Researcher: The starting design is a 90-residue minibinder against YafQ, the mRNA-degrading endonuclease of the bacterial YafQ-DinJ toxin-antitoxin module. Here are both sequences.
Target, YafQ: MLSKAFEKSYQKFTAKNNALKNAIAKALGKLQSDACDPALRTHKLSGKLAAYLACSCGYDCRIIFVIDKDLTNPDLEIILLLDIGTHDDLY
Starting design: MRAYYASPSGGRFSLIARGKGGKFVIYRSKNPSVLARAALKFLIENNFSKEEIEEIGDEITSEMAKYSPEDAAKFEKRFKELFEEYEASQ

Predicted complex (target, then binder):
């Protein structure tokens, strides 16, 4: 089940694991630059999660997010980070 | 905790916004004035203090200036204008 408090999931998932924190930071940097970066392997989820996107943040590391475009301001793209964890944690 | 980053990508800057309630949002735009509005709205809606809002605005401006002094100036001007308007409207 997805958590909408990304920061809380991040703290739990990365507890005392600096290598994982570094891998996630690199993935977040790529998301900031281009959510379509091939290294992220961004893809739509299916089933109950069909509204969401997932990308890779390293071995058995996934970030769940949505991309929203503000209809009143087409110059603004919003990426809402929803959850993070392993494949088994999230699916 | 809160942190904002400005990073050019395909002619766009982006900000990472971390809310005190665990929200985590990335804003992306080619237009620094649009980013200023988004950043300020986020800070107000997530109950950041005046001092925090001013400090964060300066931090974003300084980071943007490393890549584009012109865009940083536009961000700073718009951010301060919007915050002054908000304070006047309380």
How does it sit?

Modeller: Mostly through a strand. The binder's strand 3 lies along the target strand E77 to L81, and the backbones of its F24, I26 and R28 bond to the backbones of the target's L81, I79 and E77. Its G22 does the same with the target's E7. The side chains of F24, I26 and Y27 cover greasy target residues, while R28 forms a salt bridge with the target's E77. The binder's S9 and S14 hydrogen-bond around the target's S33 and Q32, its S29 reaches the backbone of the target's D75, and V34 and A38 on its helix 1 rest near the target's L76. All of this is computed: the poses come from a model, each outcome is that model's estimate of binding, and nothing has been measured.

Researcher: The first variant pairs S9->H with S29->L. What happens?

Modeller: It is predicted to bind far worse, so the current lead stays the starting design. S9 and S29 each make a hydrogen bond to the target's backbone, at S33 and D75. In the variant the model finds no placement it trusts, so no new contacts can be read. Leucine cannot make the hydrogen bond S29 made, which may contribute, but the two swaps are not separated.

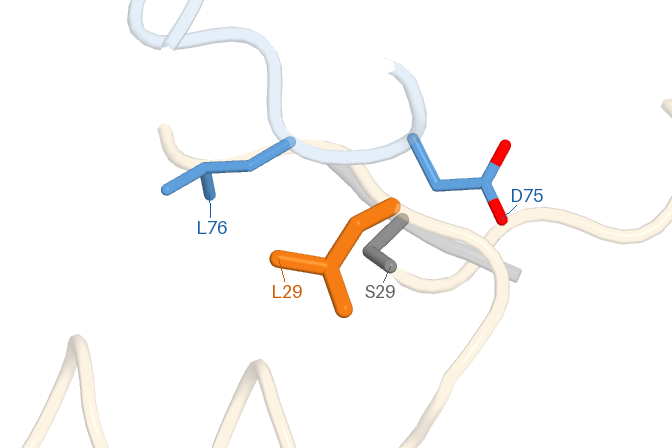
S29->L beside the target's D75 and L76, with the old side chain in gray, the new one in orange and the target's residues in blue. Each close-up shows one of several predicted models, with close polar atoms joined by dashes; the text follows the consensus of the predictions, so the two can differ.

Researcher: Now three swaps on strand 3: G22->W, F24->L and R28->T.

Modeller: Computed binding goes down sharply, and the current lead is unchanged. G22 pairs backbone to backbone with the target's E7, F24 covers the target's F6 and L81, and R28 holds the target's E77 by charge. Again the predicted pose is too uncertain to show what replaces these contacts. Threonine carries no charge, so the salt bridge to E77 cannot survive, and tryptophan is very bulky for a glycine site. Either could be the cause.

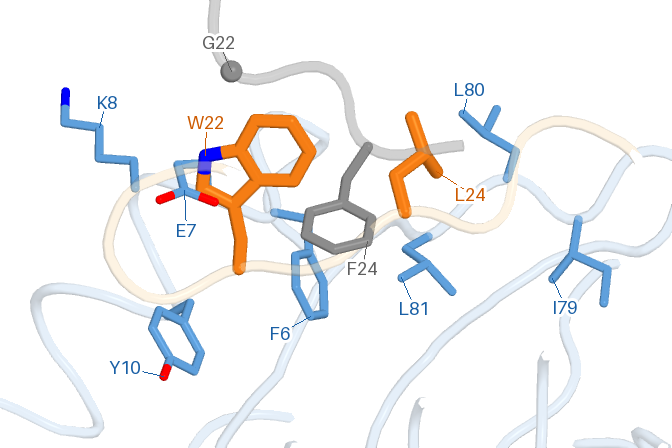
G22->W and F24->L, laid onto the earlier design's pose, near the target's F6, E7, L80 and L81.

Researcher: What about G22->L together with Y27->V?

Modeller: The predicted effect is strongly negative, and the starting design remains the current lead. G22 offers the target's E7 only backbone, and Y27 lies over the target's L76 and I78. Once more, the model cannot place the variant reliably. A plausible inference is that a side chain at 22 crowds the spot where the strand meets E7, though the smaller residue at 27 changes at the same time.

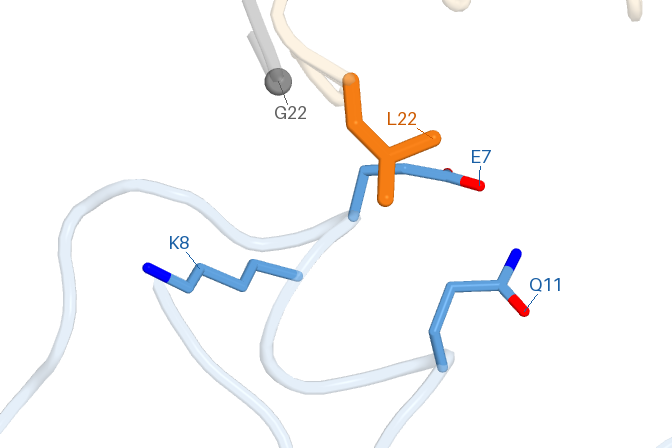
G22->L, laid onto the earlier design's pose, near the target's E7, K8 and Q11.

Researcher: Next, I26->A on strand 3 and V34->F on helix 1.

Modeller: Predicted affinity falls a long way, so neither swap is kept. I26 packs against the target's Q32 and I79, and V34 against its N73, D75 and L76. The variant has no dependable pose. Alanine has much less greasy surface than isoleucine to offer I79, while phenylalanine is far larger than valine. The result fits trouble at either site, or both.

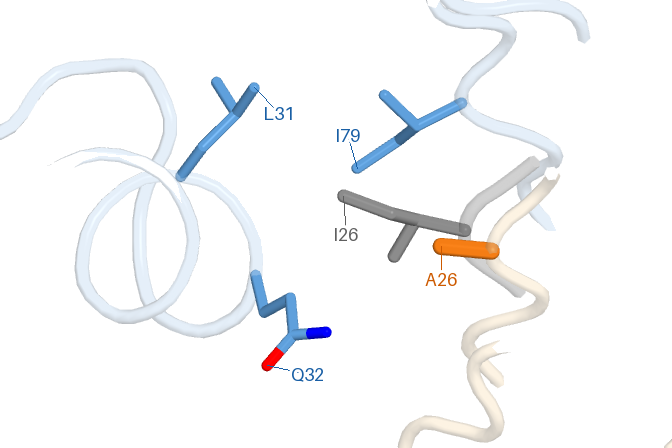
I26->A beside the target's L31, Q32 and I79.

Researcher: Then R18->L on strand 2, with G57->A on helix 2.

Modeller: This one is predicted to bind better, and both swaps go into the current lead. R18 only grazes the target's E7, whereas L18 packs against it. That is a little surprising, since arginine could have paired with the glutamate's charge; perhaps leucine settles more easily against the carbon part of that side chain. Residue 57 never contacts the target, and alanine generally suits a helix better than glycine. I26 loses its packing on the target's I79, so the gain isn't uniform, and the two swaps can't be ranked.

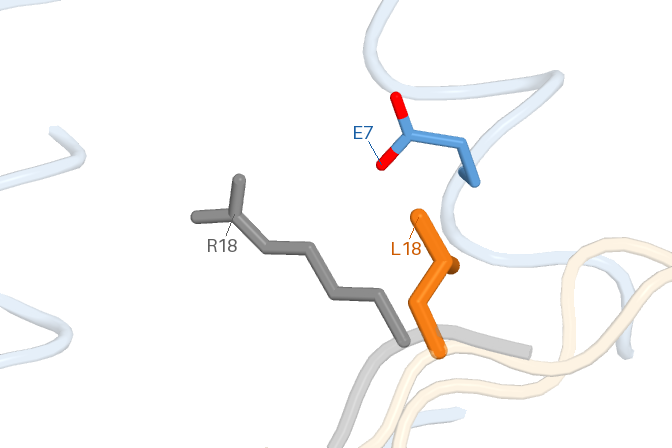
R18->L beside the target's E7.

Researcher: On top of that, I16->R, F24->L and F83->L.

Modeller: Computed binding goes up again, and all three swaps are carried forward. I16 hardly meets the target's Q32; R16 hydrogen-bonds to it and also packs on the target's L28. That fits a polar, long side chain facing a polar glutamine. L24 keeps every contact F24 had, with the target's F6 and L81, so the aromatic ring seems unnecessary there. F83 is away from the target before and after. The binder's I26 also gains packing on L81.

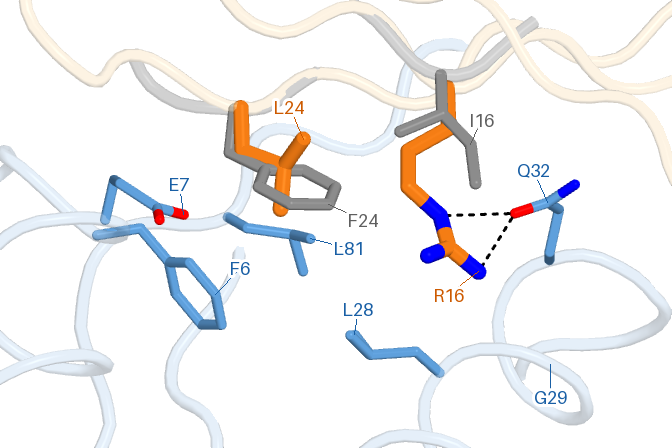
I16->R and F24->L near the target's F6, L28, Q32 and L81.

Researcher: Now G21->Q, L24->M and Y27->V.

Modeller: The variant is computed to be unfavorable, and the current lead holds. M24 repeats L24's contacts with the target's F6 and L81. V27, however, no longer packs on the target's L76 and I78, which fits valine being much smaller than tyrosine. G21 loses a faint touch on the target's A5, and I26 gives up L81. S14 gains a hydrogen bond to the target's Q32, and V25 packing on L80, evidently without making up the difference.

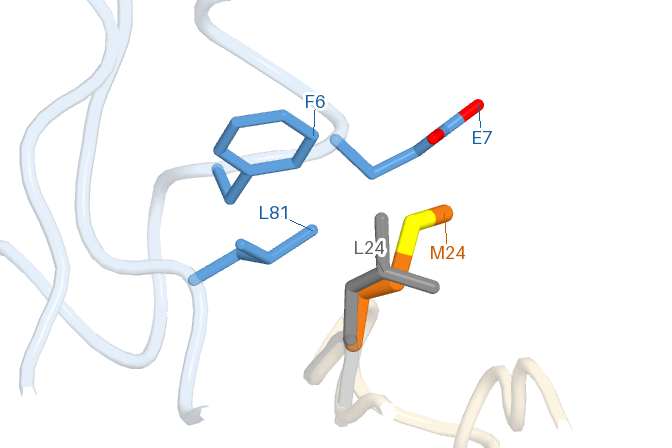
L24->M beside the target's F6, E7 and L81.

Researcher: S33->E on helix 1, with E87->L on helix 3?

Modeller: Predicted affinity rises, and both swaps join the current lead. Neither position contacts the target, before or after, so the interface contacts don't explain this gain. The swaps may act through the binder's own fold, but nothing here shows that.

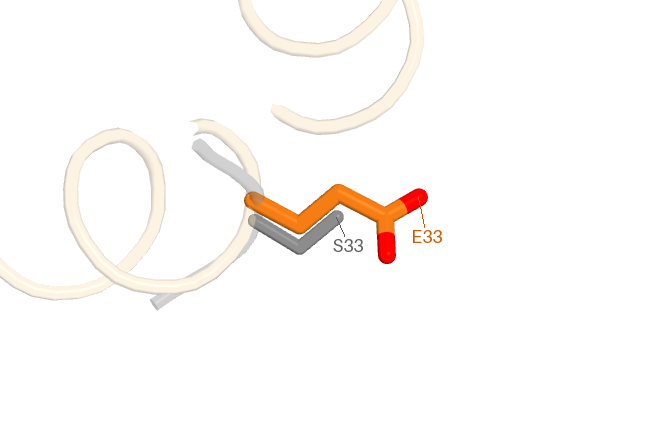
S33->E on the binder's helix 1, with no target residue close enough to draw.

Researcher: Four at once: R2->E, A3->K, R16->F and L24->A.

Modeller: It is predicted to bind worse, so the current lead does not change. R16 packs on the target's L28 and hydrogen-bonds to its Q32; F16 turns to the target's L81 instead and loses the bond, as a side chain with no polar group must. A24 still reaches the target's F6 and L81, though with less surface than leucine. Residues 2 and 3 touch nothing on the target. S9 gains packing on the target's S33, while V34 loses D75.

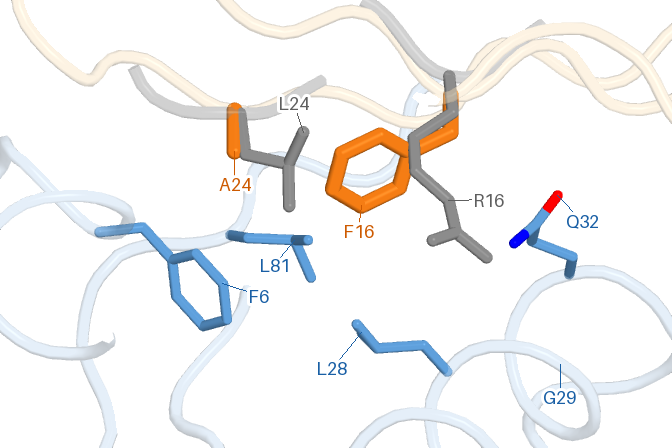
R16->F and L24->A near the target's F6, L28, Q32 and L81.

Researcher: A3->K, S7->G, P8->L and E63->Q?

Modeller: The predicted effect is positive, and all four swaps are carried forward. On paper S7 gives something up: its backbone hydrogen bond to the target's S33 goes, leaving G7 just brushing Q32. But the binder's start settles differently. Its M1 now packs on the target's F6 and Y10, and Y5 gains a backbone hydrogen bond to Q32. Glycine's flexibility may help that shift. The other three sites make no target contact, and R28 and V34 each lose a little packing.

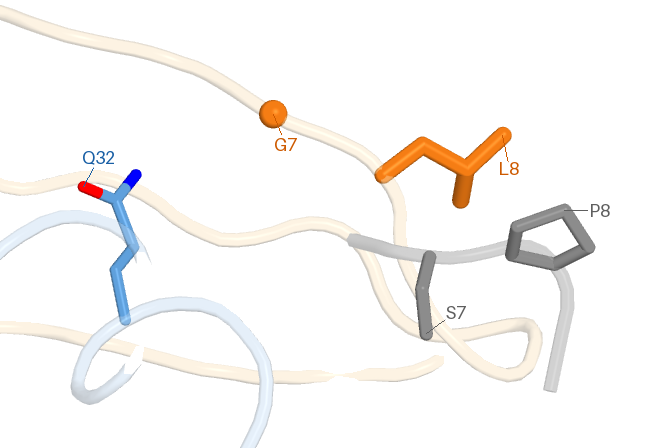
S7->G and P8->L beside the target's Q32, with the old binder laid onto the new pose.

Researcher: Next, neighbours on strand 3: V25->I and I26->T.

Modeller: Computed binding drops steeply, and the current lead stands. I26 now packs on the target's L31, Q32, I79 and L81. T26 keeps the backbone pairing with I79 but packs only on Q32, which suits a smaller, more polar side chain in a greasy pocket. I25 does gain packing on the target's I78, and V34 regains N73, yet Y5 loses its bond to Q32.

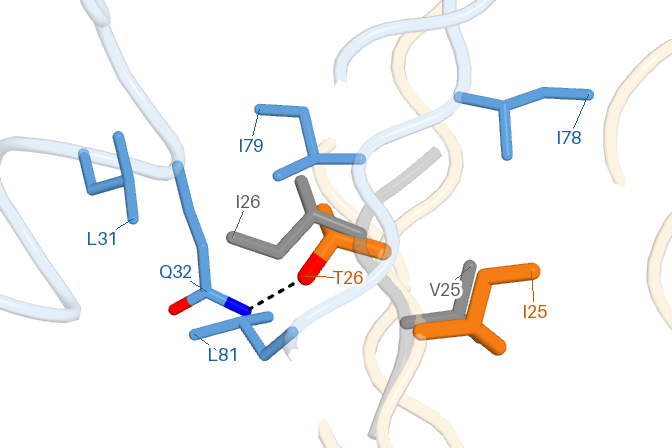
V25->I and I26->T near the target's L31, Q32, I78, I79 and L81.

Researcher: I26->T again, this time with A38->T on helix 1.

Modeller: Again it is predicted to bind far worse, and nothing is adopted. T26 loses the same three greasy partners, the target's L31, I79 and L81. T38 only skims the target's L76, where A38 packs. Since I26->T is common to both variants, it is the likelier culprit, though neither tests it alone.

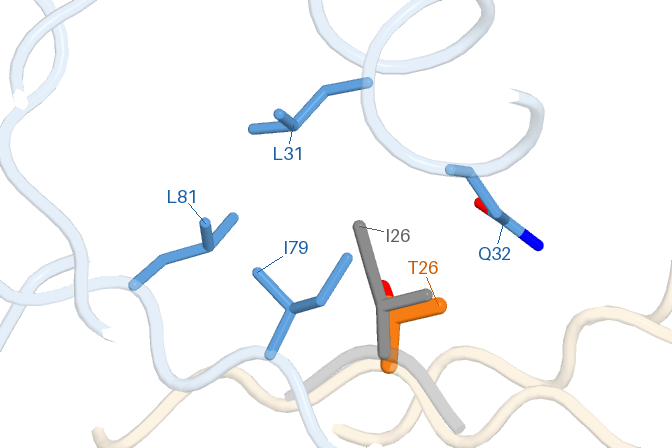
I26->T near the target's L31, Q32, I79 and L81.

Researcher: Y5->Q and Y27->M?

Modeller: Predicted binding is essentially unchanged, so the current lead is kept. Q5 retains the hydrogen bond to the target's Q32, as expected when the binder's backbone makes it. M27 lets go of the target's L76 and merely touches E77 and I78. V25 gains packing on L80, which may offset that. The tyrosine ring at 27 looks dispensable.

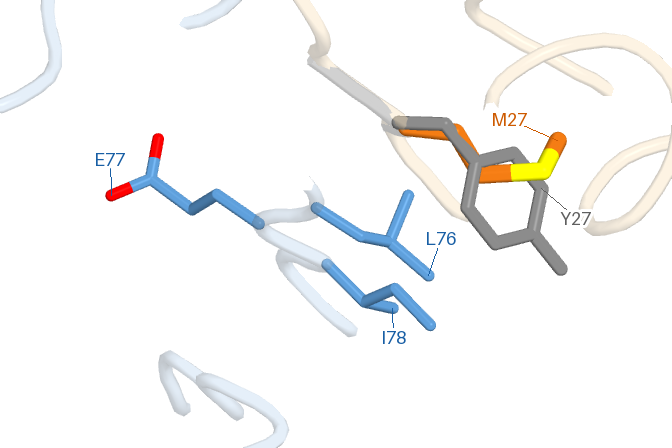
Y27->M near the target's L76, E77 and I78.

Researcher: And Y27->L with K30->R?

Modeller: No real difference is computed, and neither swap is taken up. L27 still packs on the target's I78 but not on L76. R30 grazes the target's D75 just as K30 does, which fits one positive charge replacing another. Position 27 appears to accept a mid-sized greasy side chain.

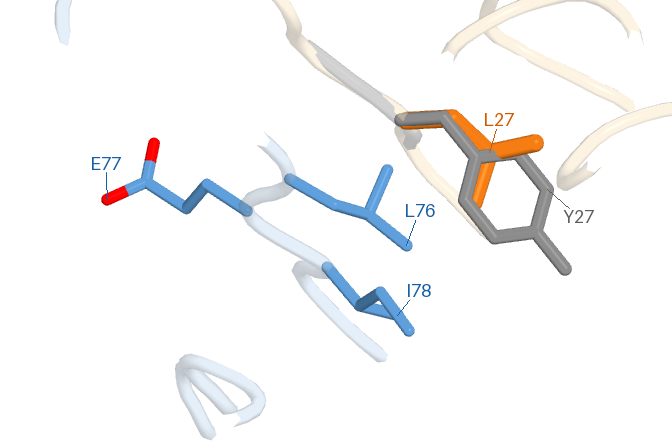
Y27->L near the target's L76, E77 and I78.

Researcher: R16->F and L24->A return, now with S29->F and E84->A.

Modeller: The variant is computed to be highly unfavorable, and the current lead survives. F16 again trades the target's L28 and Q32 for L81, and A24 keeps its contacts. The new loss at the interface is S29's hydrogen bond to the backbone of the target's D75, which phenylalanine cannot make. R12 picks up a bond to that same backbone, without rescuing the prediction. E84 is clear of the target.

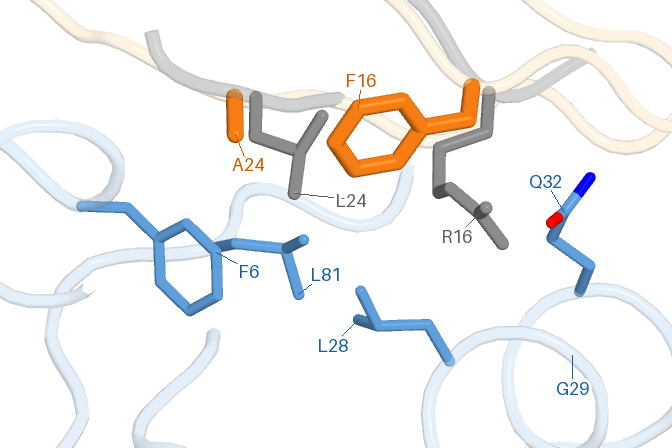
R16->F and L24->A near the target's F6, L28, Q32 and L81.

Researcher: L24->K and V34->A?

Modeller: Predicted affinity falls heavily, so both swaps are dropped. K24 gains a salt bridge to the target's E7 and still packs on F6 and L81, but a charge beside those greasy residues may cost more than it earns. A34 barely reaches the target's L76 and no longer packs on D75, as a smaller side chain would. M1 and Y5 also lose their contacts with F6 and Q32. The blame can't be divided.

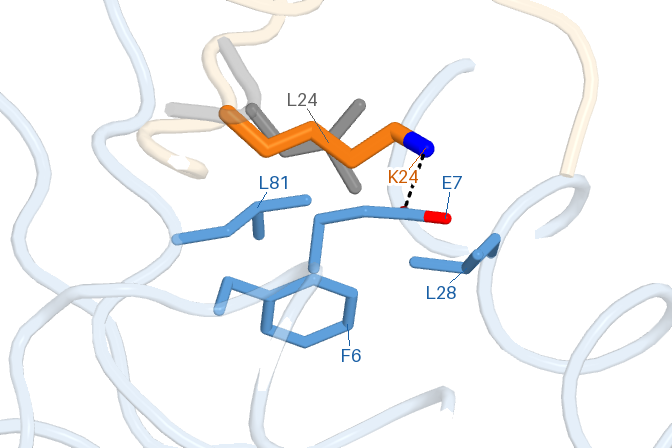
L24->K near the target's F6, E7, L28 and L81.

Researcher: R16->I with K23->R?

Modeller: It is predicted to bind far worse, and the current lead remains. I16 packs on the target's Q32 but cannot hydrogen-bond to it, and L28 is lost. R23 loses K23's packing on the target's L80 and only touches L80 and K4. Losing the polar group at 16 is a likely part of the cost.

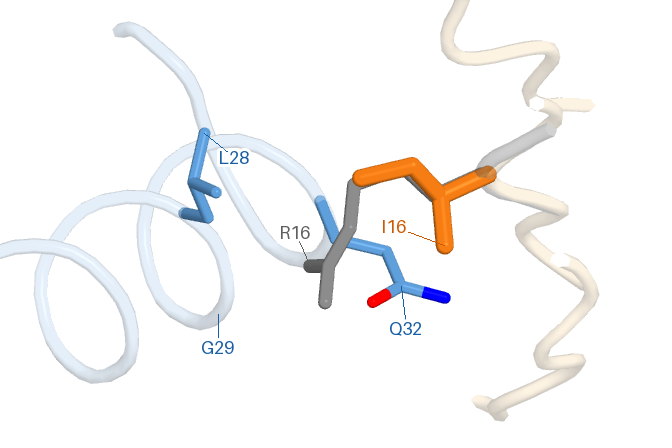
R16->I near the target's L28, G29 and Q32.

Researcher: So which design is best overall?

Modeller: The one carrying the swaps at 3, 7, 8 and 63, along with the earlier gains at 16, 18, 24, 33, 57, 83 and 87. It is predicted to bind far better than the start, with a confident modelled interface.
Final design: MRKYYAGLSGGRFSLRALGKGGKLVIYRSKNPEVLARAALKFLIENNFSKEEIEEIADEITSQMAKYSPEDAAKFEKRFKELLEEYLASQ

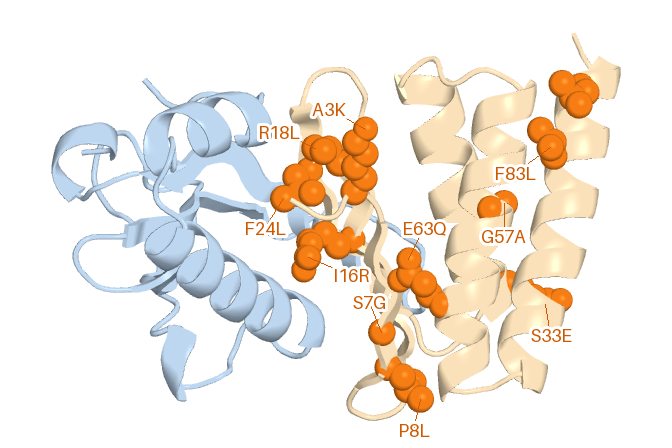
The whole final complex, with the target in pale blue, the binder in pale orange and the side chains that differ from the start as orange spheres.

Researcher: What does this target want from a binder?

Modeller: The predictions favor a strand laid along the target's E77 to L81, with greasy side chains facing its F6, L31, I79 and L81. Position 26 is the clearest case: isoleucine is favored, and all three variants with alanine or threonine there fall far behind, though always with a partner swap. At 24, leucine serves well; methionine, alanine and lysine appear only in losing variants, again in company. Position 27 is forgiving, with leucine or methionine about as good as tyrosine, while valine appears only in losing combinations.

Around the target's Q32, the predictions favor arginine at 16, since phenylalanine and isoleucine both forfeit its hydrogen bond. Leucine at 18 suits the edge by E7. Glycine is the safer choice at 22, and serine at 29, where both greasy replacements coincide with large losses. Valine at 34 is favored over alanine or phenylalanine, with the same caution about mixed swaps. Keeping R28 opposite the target's E77 is sensible on charge grounds, but its one test is confounded.

What to avoid, then, is shrinking or polarizing the greasy centre, adding bulk at 22, or giving up polar partners at 16 and 29. Swaps away from the interface also accompany several predicted gains, and the contacts don't say why.